# Substitutions in a minibinder against a Tox-SHH domain-containing protein

The target is a Tox-SHH domain-containing protein from Candidatus Nucleicultrix amoebiphila.

Target sequence: MGEYRHTGGHHVHAKKAFEGHINYDPKKGFSISNEYMKSLGIDHLKVTSTQRRLFGELAKSGKPNTLKEHTRIAVESLVSGGEGKLTYNQARNIVSKSLKSLKAANVKTPTTIPWNS

Starting binder sequence: QRAREARMRERARLYIDEARKLPSADADDKEELLRDLRFAFREASKGGSPSQRRLAQRLKREAELVILAQ

Predicted complex (target, then binder):
């Protein structure tokens, strides 16, 4: 896991959340590779499908579009979309690295709710 | 052989179904889905017979065309 330009695969925090953010570069986004997910028995389609569903729920909830909410969704996408192949603590550890990467790049606020049309 | 073929056909269908859920104007979602599709069928070809590899390539190409048309 590391920068998307090296790993490919899945952006742990959805890259669409930061479209247009002056400091965000999706090629540097913290990501897990398809090989990593396959080694755990994780189906990337199920992770992404869960992620889209949870962002749809955020859009309907009336809650503010915050990095805190996006971080919660990132953890839940890995746990639920990964069908328990990652524990909650393992998912939180992965997501904390992604959050640290965003904060180090001064990307503190999402610009949009992904897949909200 | 029939079980492997059925899994590959089902897998191709799942990618097509996922593409249908995407907004038609979102090139980033298409590109990500194409990368995932290509990875999945490259893995499915490993250890396959020549006929299984040809089927995997055909199913991959058909799914690529559907995704690109979305």
């Amino acid at each position: 896991m590391g920068e998307y330009r090296h790993t490919g695969g899945h952006h742990v925090h959805a890259k669409k959340a930061f479209e247009g953010h002056i400091n965000y570069d999706p090629k540097k986004g913290f990501s897990i590779s398809n090989e990593y997910m396959k080694s755990l028995g994780i189906d990337h389609l199920k992770v992404t499908s869960t992620q889209r569903r949870l962002f749809g729920e955020l859009a309907k909830s009336g809650k503010p579009n915050t990095l805190k909410e996006h971080t919660r969704i990132a953890v839940e996408s890995l746990v639920s979309g990964g069908e328990g192949k990652l524990t909650y603590n393992q998912a939180r550890n992965i997501v904390s690295k992604s959050l640290k990467s965003l904060k180090a790049a001064n990307v503190k606020t999402p610009t949009t709710i992904p897949w909200n049309s | 052989q029939r079980a492997r073929e059925a899994r590959m056909r089902e897998r191709a269908r799942l990618y097509i179904d996922e593409a249908r859920k995407l907004p038609s104007a979102d090139a980033d979602d298409k590109e990500e889905l194409l990368r995932d599709l290509r990875f999945a069928f490259r893995e499915a070809s490993k250890g396959g017979s020549p006929s299984q590899r040809r089927l995997a390539q055909r199913l991959k190409r058909e799914a690529e065309l559907v995704i690109l048309a979305q």

All the structures and outcomes here are computed predictions, and none is a laboratory measurement.

1. Will the target be bound less tightly after E43D, in the binder's second helix? Yes, less tightly, according to the prediction. E43 rests against target K38, while the shorter aspartate forms a salt bridge with it, and binder R42 comes close to the same lysine. Lost packing and repulsion between the positive charges may outweigh the new bridge. The starting sequence remains the working design.

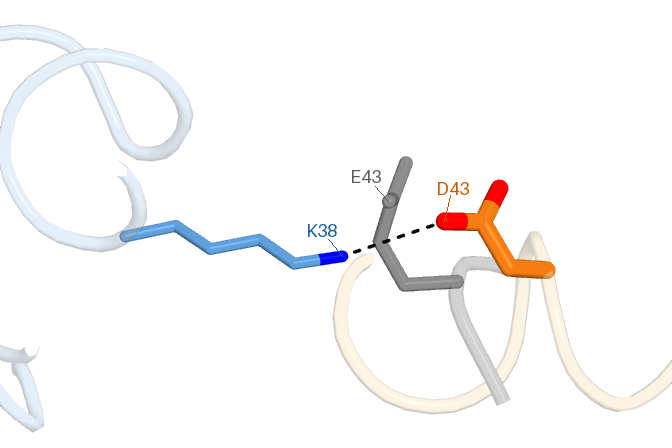
E43D beside target K38, with the old side chain in gray, the new one in orange and target residues in blue. Only one of the repeated predictions is pictured each time, with dashes for its possible hydrogen bonds; the text counts only contacts that most of the models share.

2. Could you tell me whether E43F improves the binder's affinity? No, predicted affinity drops. The phenylalanine only grazes target K38, where glutamate lies against it, and a new salt bridge between binder R42 and target E35 does not appear to compensate. E43 stays.

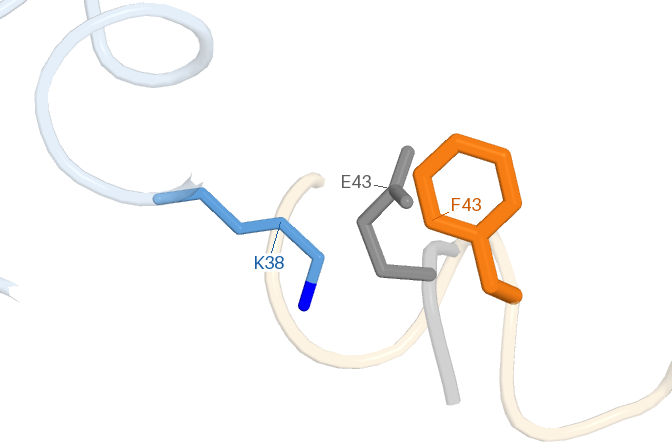
E43F, shown with target K38.

3. With L22W, in the loop after the first helix, does the binder become less sticky toward the target? No, it is predicted to be about equally sticky. L22 brushes target R52 and W115, and the larger tryptophan settles against R52. The added contact brings no clear benefit, so L22 is kept.

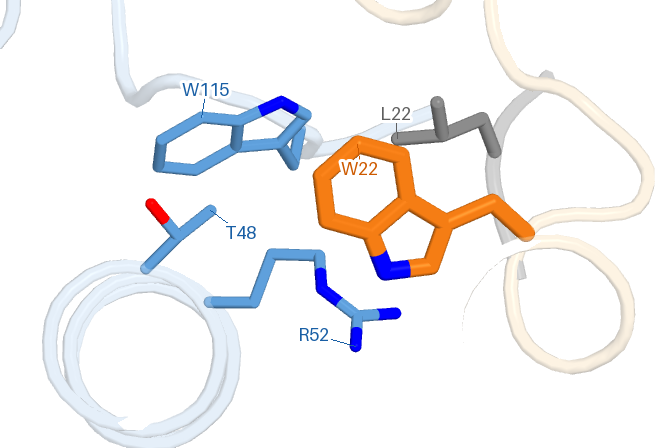
L22W, shown with target T48, R52 and W115.

4. Should R11V, in the binder's first helix, go into affinity maturation? No; it seems to undermine predicted binding severely. R11 forms a salt bridge with target D43, whereas the short, uncharged valine makes no lasting contact. The hydrogen bond from binder D29 to target W115 also disappears. The arginine's charge and reach probably matter here.

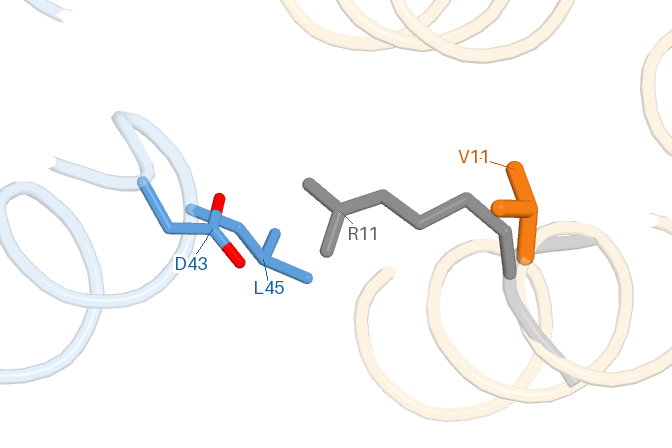
R11V, shown with target D43 and L45.

5. Will the binder hold the target less tightly after E43Q? No, about as tightly in the model. Glutamine lies against target K38 just as glutamate does. Taken with steps 1 and 2, this suggests that length and shape count for more here than negative charge. The working design is unchanged.

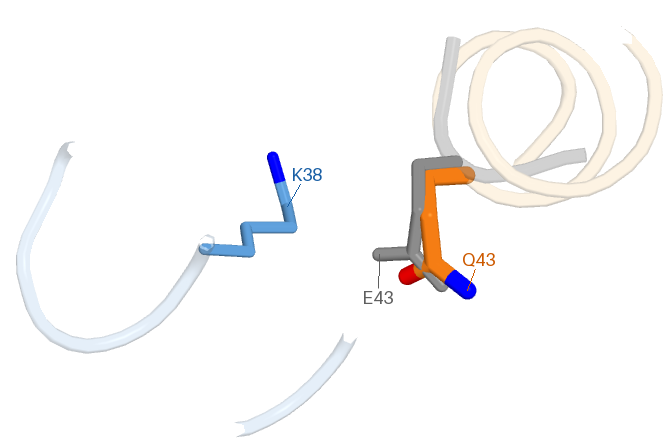
E43Q, shown with target K38.

6. Does E43R improve the binder's affinity? No, computed affinity falls. Arginine gives up the packing against target K38 and finds no stable partner, plausibly because the two positive side chains avoid each other. The substitution is dropped.

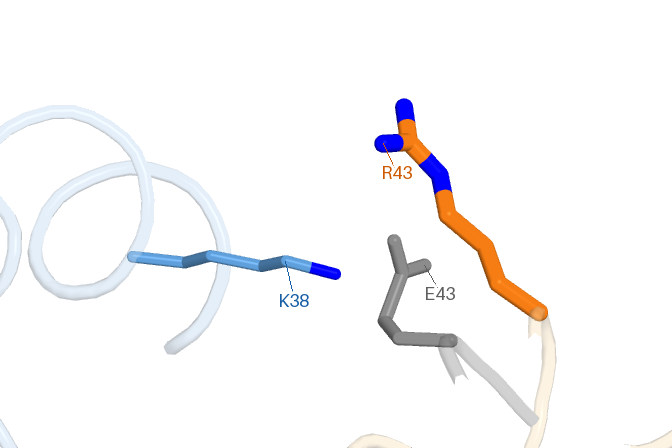
E43R, shown with target K38.

7. With F39D, in its second helix, does the binder become less sticky? Yes, it is predicted to be far less sticky. The F39 ring lies across target N34, E35 and K38, while aspartate only skims N34 and K38. Binder R35 and D36 lose their hydrogen bonds to target Y4 and N34, respectively, and binder E43 loses its packing, although binder E18 gains a hydrogen bond to target S49. A small charged group seems a poor replacement for a broad nonpolar surface, and F39 stays.

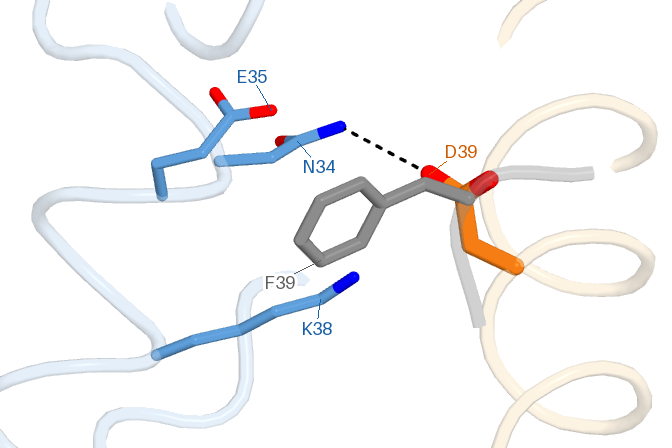
F39D, shown with target N34, E35 and K38.

8. Should E18S, in the binder's first helix, be taken forward? It is optional; modelled binding seems about the same. Serine loses the salt bridge to target R52 and most of the contact with target L45. Binder E32 now leans on target H44, which might offset the loss. The working design retains E18.

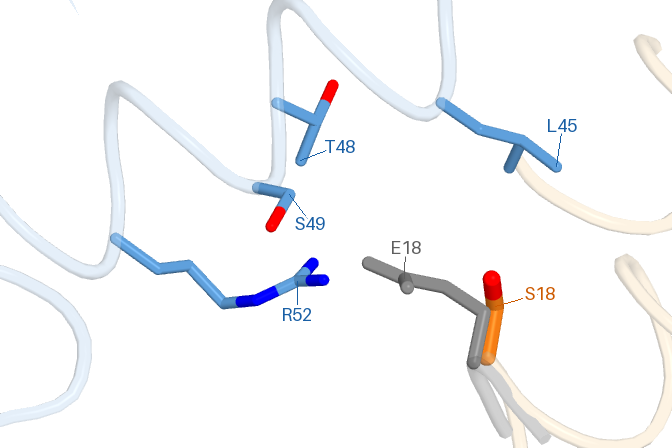
E18S, shown with target L45, T48, S49 and R52.

9. Will the target be bound less tightly after D36Q, in the binder's second helix? No, the prediction is for tighter binding. D36 hydrogen-bonds to target N34 and H44 and rests on H44. Glutamine keeps the H44 contacts and trades N34 for hydrogen bonds to target T48 and the backbone of target L45, while binder R35 loses its bond to target Y4. The longer side chain, with an amide that both donates and accepts hydrogen bonds, probably fits this site better. D36Q joins the working design.

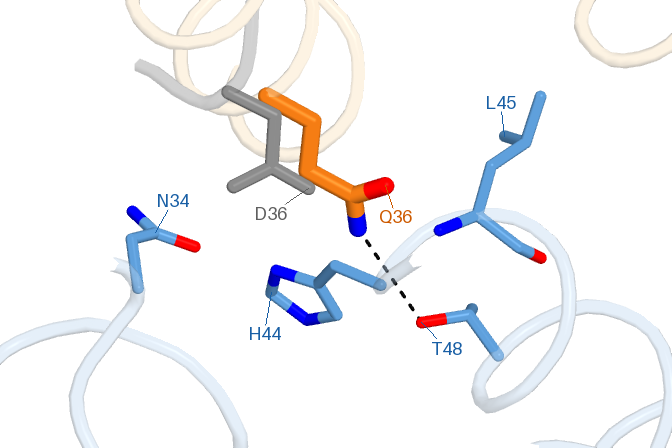
D36Q, shown with target N34, H44, L45 and T48.

10. Can you say whether S24P, in the binder's loop, improves affinity? No, predicted affinity drops. Neither residue keeps contact with the target, but binder Q36 loses its bonds to target T48 and the L45 backbone, while binder E32 comes to rest on target K15. Proline restricts the backbone and may shift how the next helix sits. S24 is kept.

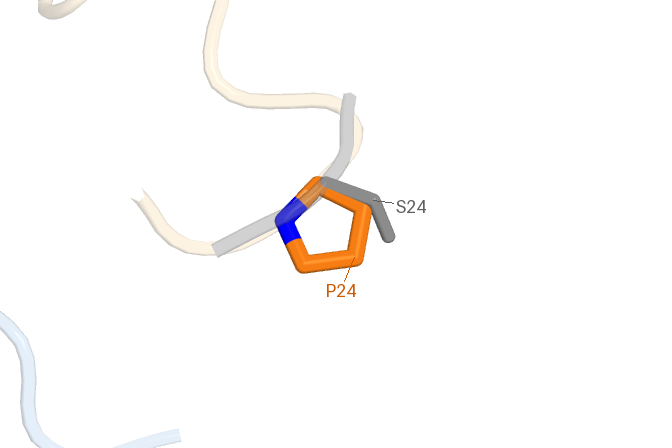
S24P, with no target residue near enough to be drawn.

11. With D28Y, in its second helix, does the binder become less sticky? Yes, much less sticky in the model. D28 forms a salt bridge with target K15, and tyrosine instead lies against target K15 and K16. These lysines appear to favor a negative partner over a ring at this position, so D28 stays.

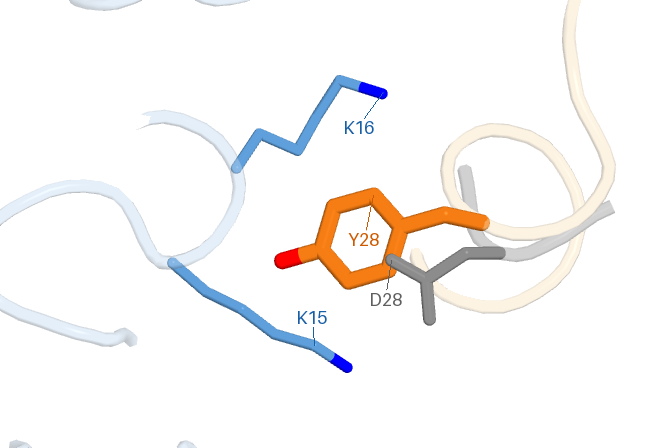
D28Y, shown with target K15 and K16.

12. Should D29Y, at the next binder position, go into affinity maturation? Yes; it seems to boost predicted binding. D29 has packing and a salt bridge with target K16 and a hydrogen bond to target W115. Tyrosine instead nestles against target T48, R52 and W115, and that broad contact may be worth more than the charge pair. Elsewhere, binder K21 meets target R52 despite their like charges, and binder D28 rests on target K16. Binder F39 loses its packing with target E35 and K38, as does binder E43 with K38. The working design now carries D29Y and D36Q.

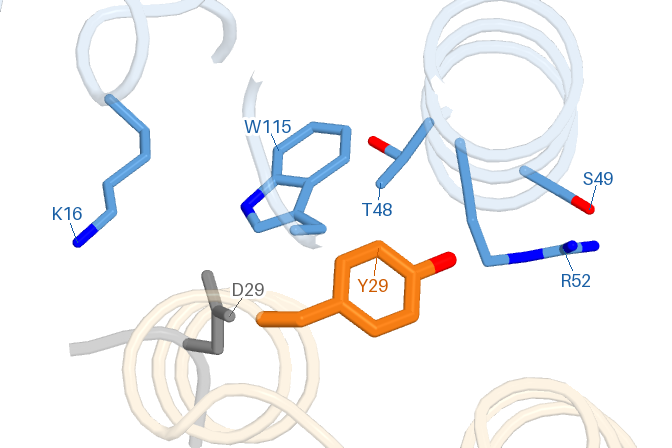
D29Y, shown with target K16, T48, S49, R52 and W115.

13. Will the target be held less tightly after L33E, in the binder's second helix? Yes, far less tightly by prediction, and no reliable arrangement of the complex emerges. L33 scarcely reaches target L45, so direct contacts do not explain the loss. A charge in place of leucine may disturb the binder's own packing. L33 stays.

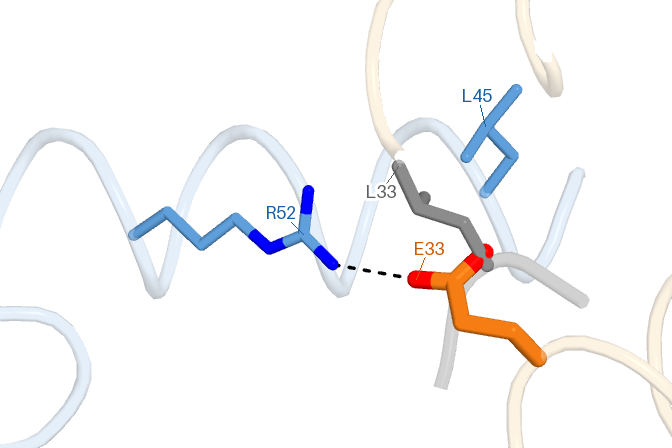
L33E, shown with target L45 and R52.

14. Does R35M, in the same helix, improve the binder's affinity? No, computed affinity is about steady. R35 sits near the like-charged target K15, while methionine makes only glancing contact with target Y4. Removing the apparent repulsion brings no clear gain, and the working design keeps R35.

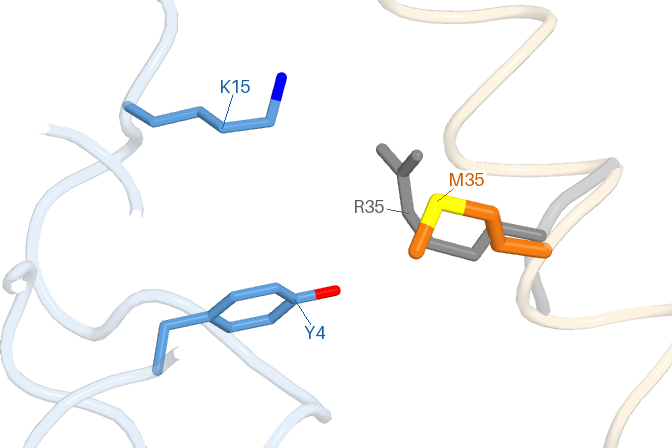
R35M, shown with target Y4 and K15.

15. With Q36F, does the binder become less sticky? Yes, it is expected to be far less sticky, and it cannot be placed on the target with confidence. Phenylalanine has no polar group to replace glutamine's hydrogen bonds to target H44, T48 and the L45 backbone, and its bulk may crowd the site. Q36 is retained.

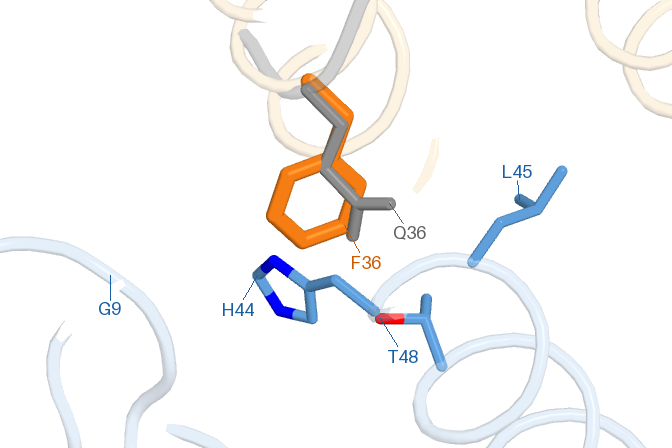
Q36F laid onto the working design's pose, with target G9, H44, L45 and T48.

16. Should the binder substitution E18T be taken forward? No; it seems to weaken predicted binding greatly. Threonine still rests on target L45 but loses glutamate's packing and hydrogen bond with target S49 and its salt bridge with target R52. Binder K21 leaves R52, binder D26 pairs with it, and binder D28 switches its salt bridge from target K15 to K16, coming near the like-charged target E19. The contrast with step 8 could reflect threonine's branched shape, which suits helices poorly, or a greater reliance on E18 since D36Q and D29Y.

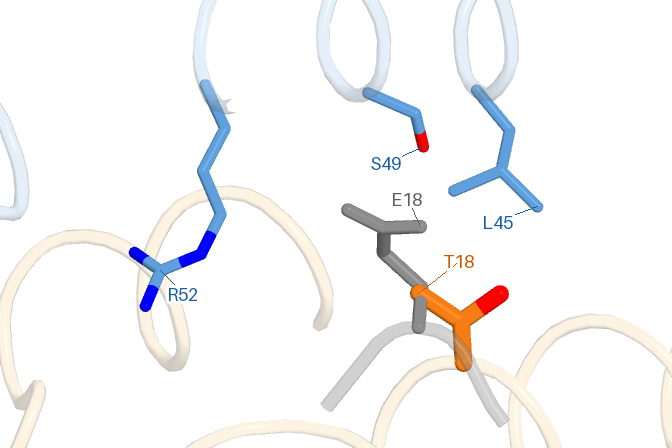
E18T, shown with target L45, S49 and R52.

17. Will the binder grip the target less tightly after Q36Y? Yes, far less tightly in the prediction, which gives no trustworthy bound position. Tyrosine offers a hydroxyl, but on a large, rigid ring it probably cannot reproduce glutamine's bonds to target H44, T48 and the L45 backbone. Q36 stays.

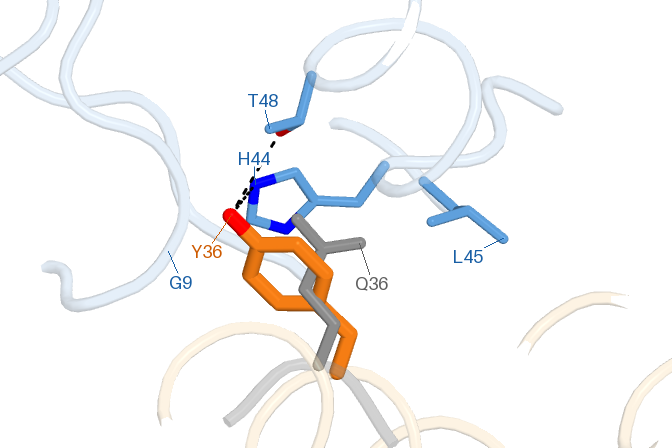
Q36Y, shown with target G9, H44, L45 and T48.

The best design overall carries D29Y and D36Q. It is predicted to bind far better than the starting binder, and its interface is modelled with confidence.

Final binder sequence: QRAREARMRERARLYIDEARKLPSADADYKEELLRQLRFAFREASKGGSPSQRRLAQRLKREAELVILAQ

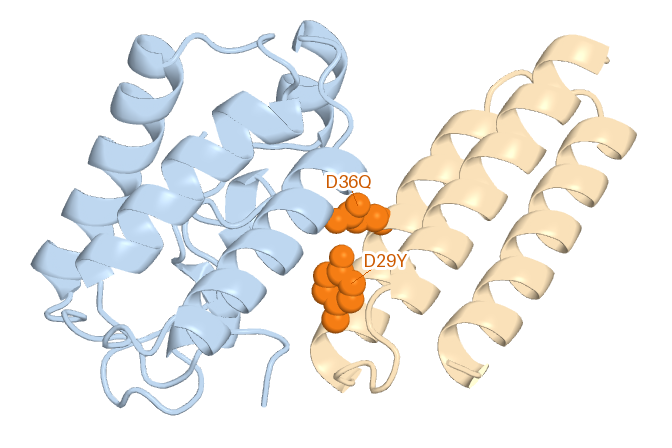
The whole final complex, with the target in pale blue, the binder in pale orange and the changed binder side chains, Y29 and Q36, as orange spheres.

The predictions favor a binder with glutamine at position 36, hydrogen-bonding to target H44, T48 and the L45 backbone, and tyrosine at 29, lying against target T48, R52 and W115. Around these they favor complementary charges: binder R11 with target D43, binder D28 with target K15 and, in the final design, binder E18 with target R52, although serine is tolerated at 18 in the starting design. Tests on the starting design also favor phenylalanine over aspartate at binder position 39, beside target N34, and glutamate or glutamine at 43, beside target K38.

In the binder, the predictions argue against aromatic rings at 28 and 36, valine at 11, threonine at 18, and aspartate, phenylalanine or arginine at 43. They also disfavor proline at 24 and glutamate at 33, even though the original residues there have little or no contact with the target.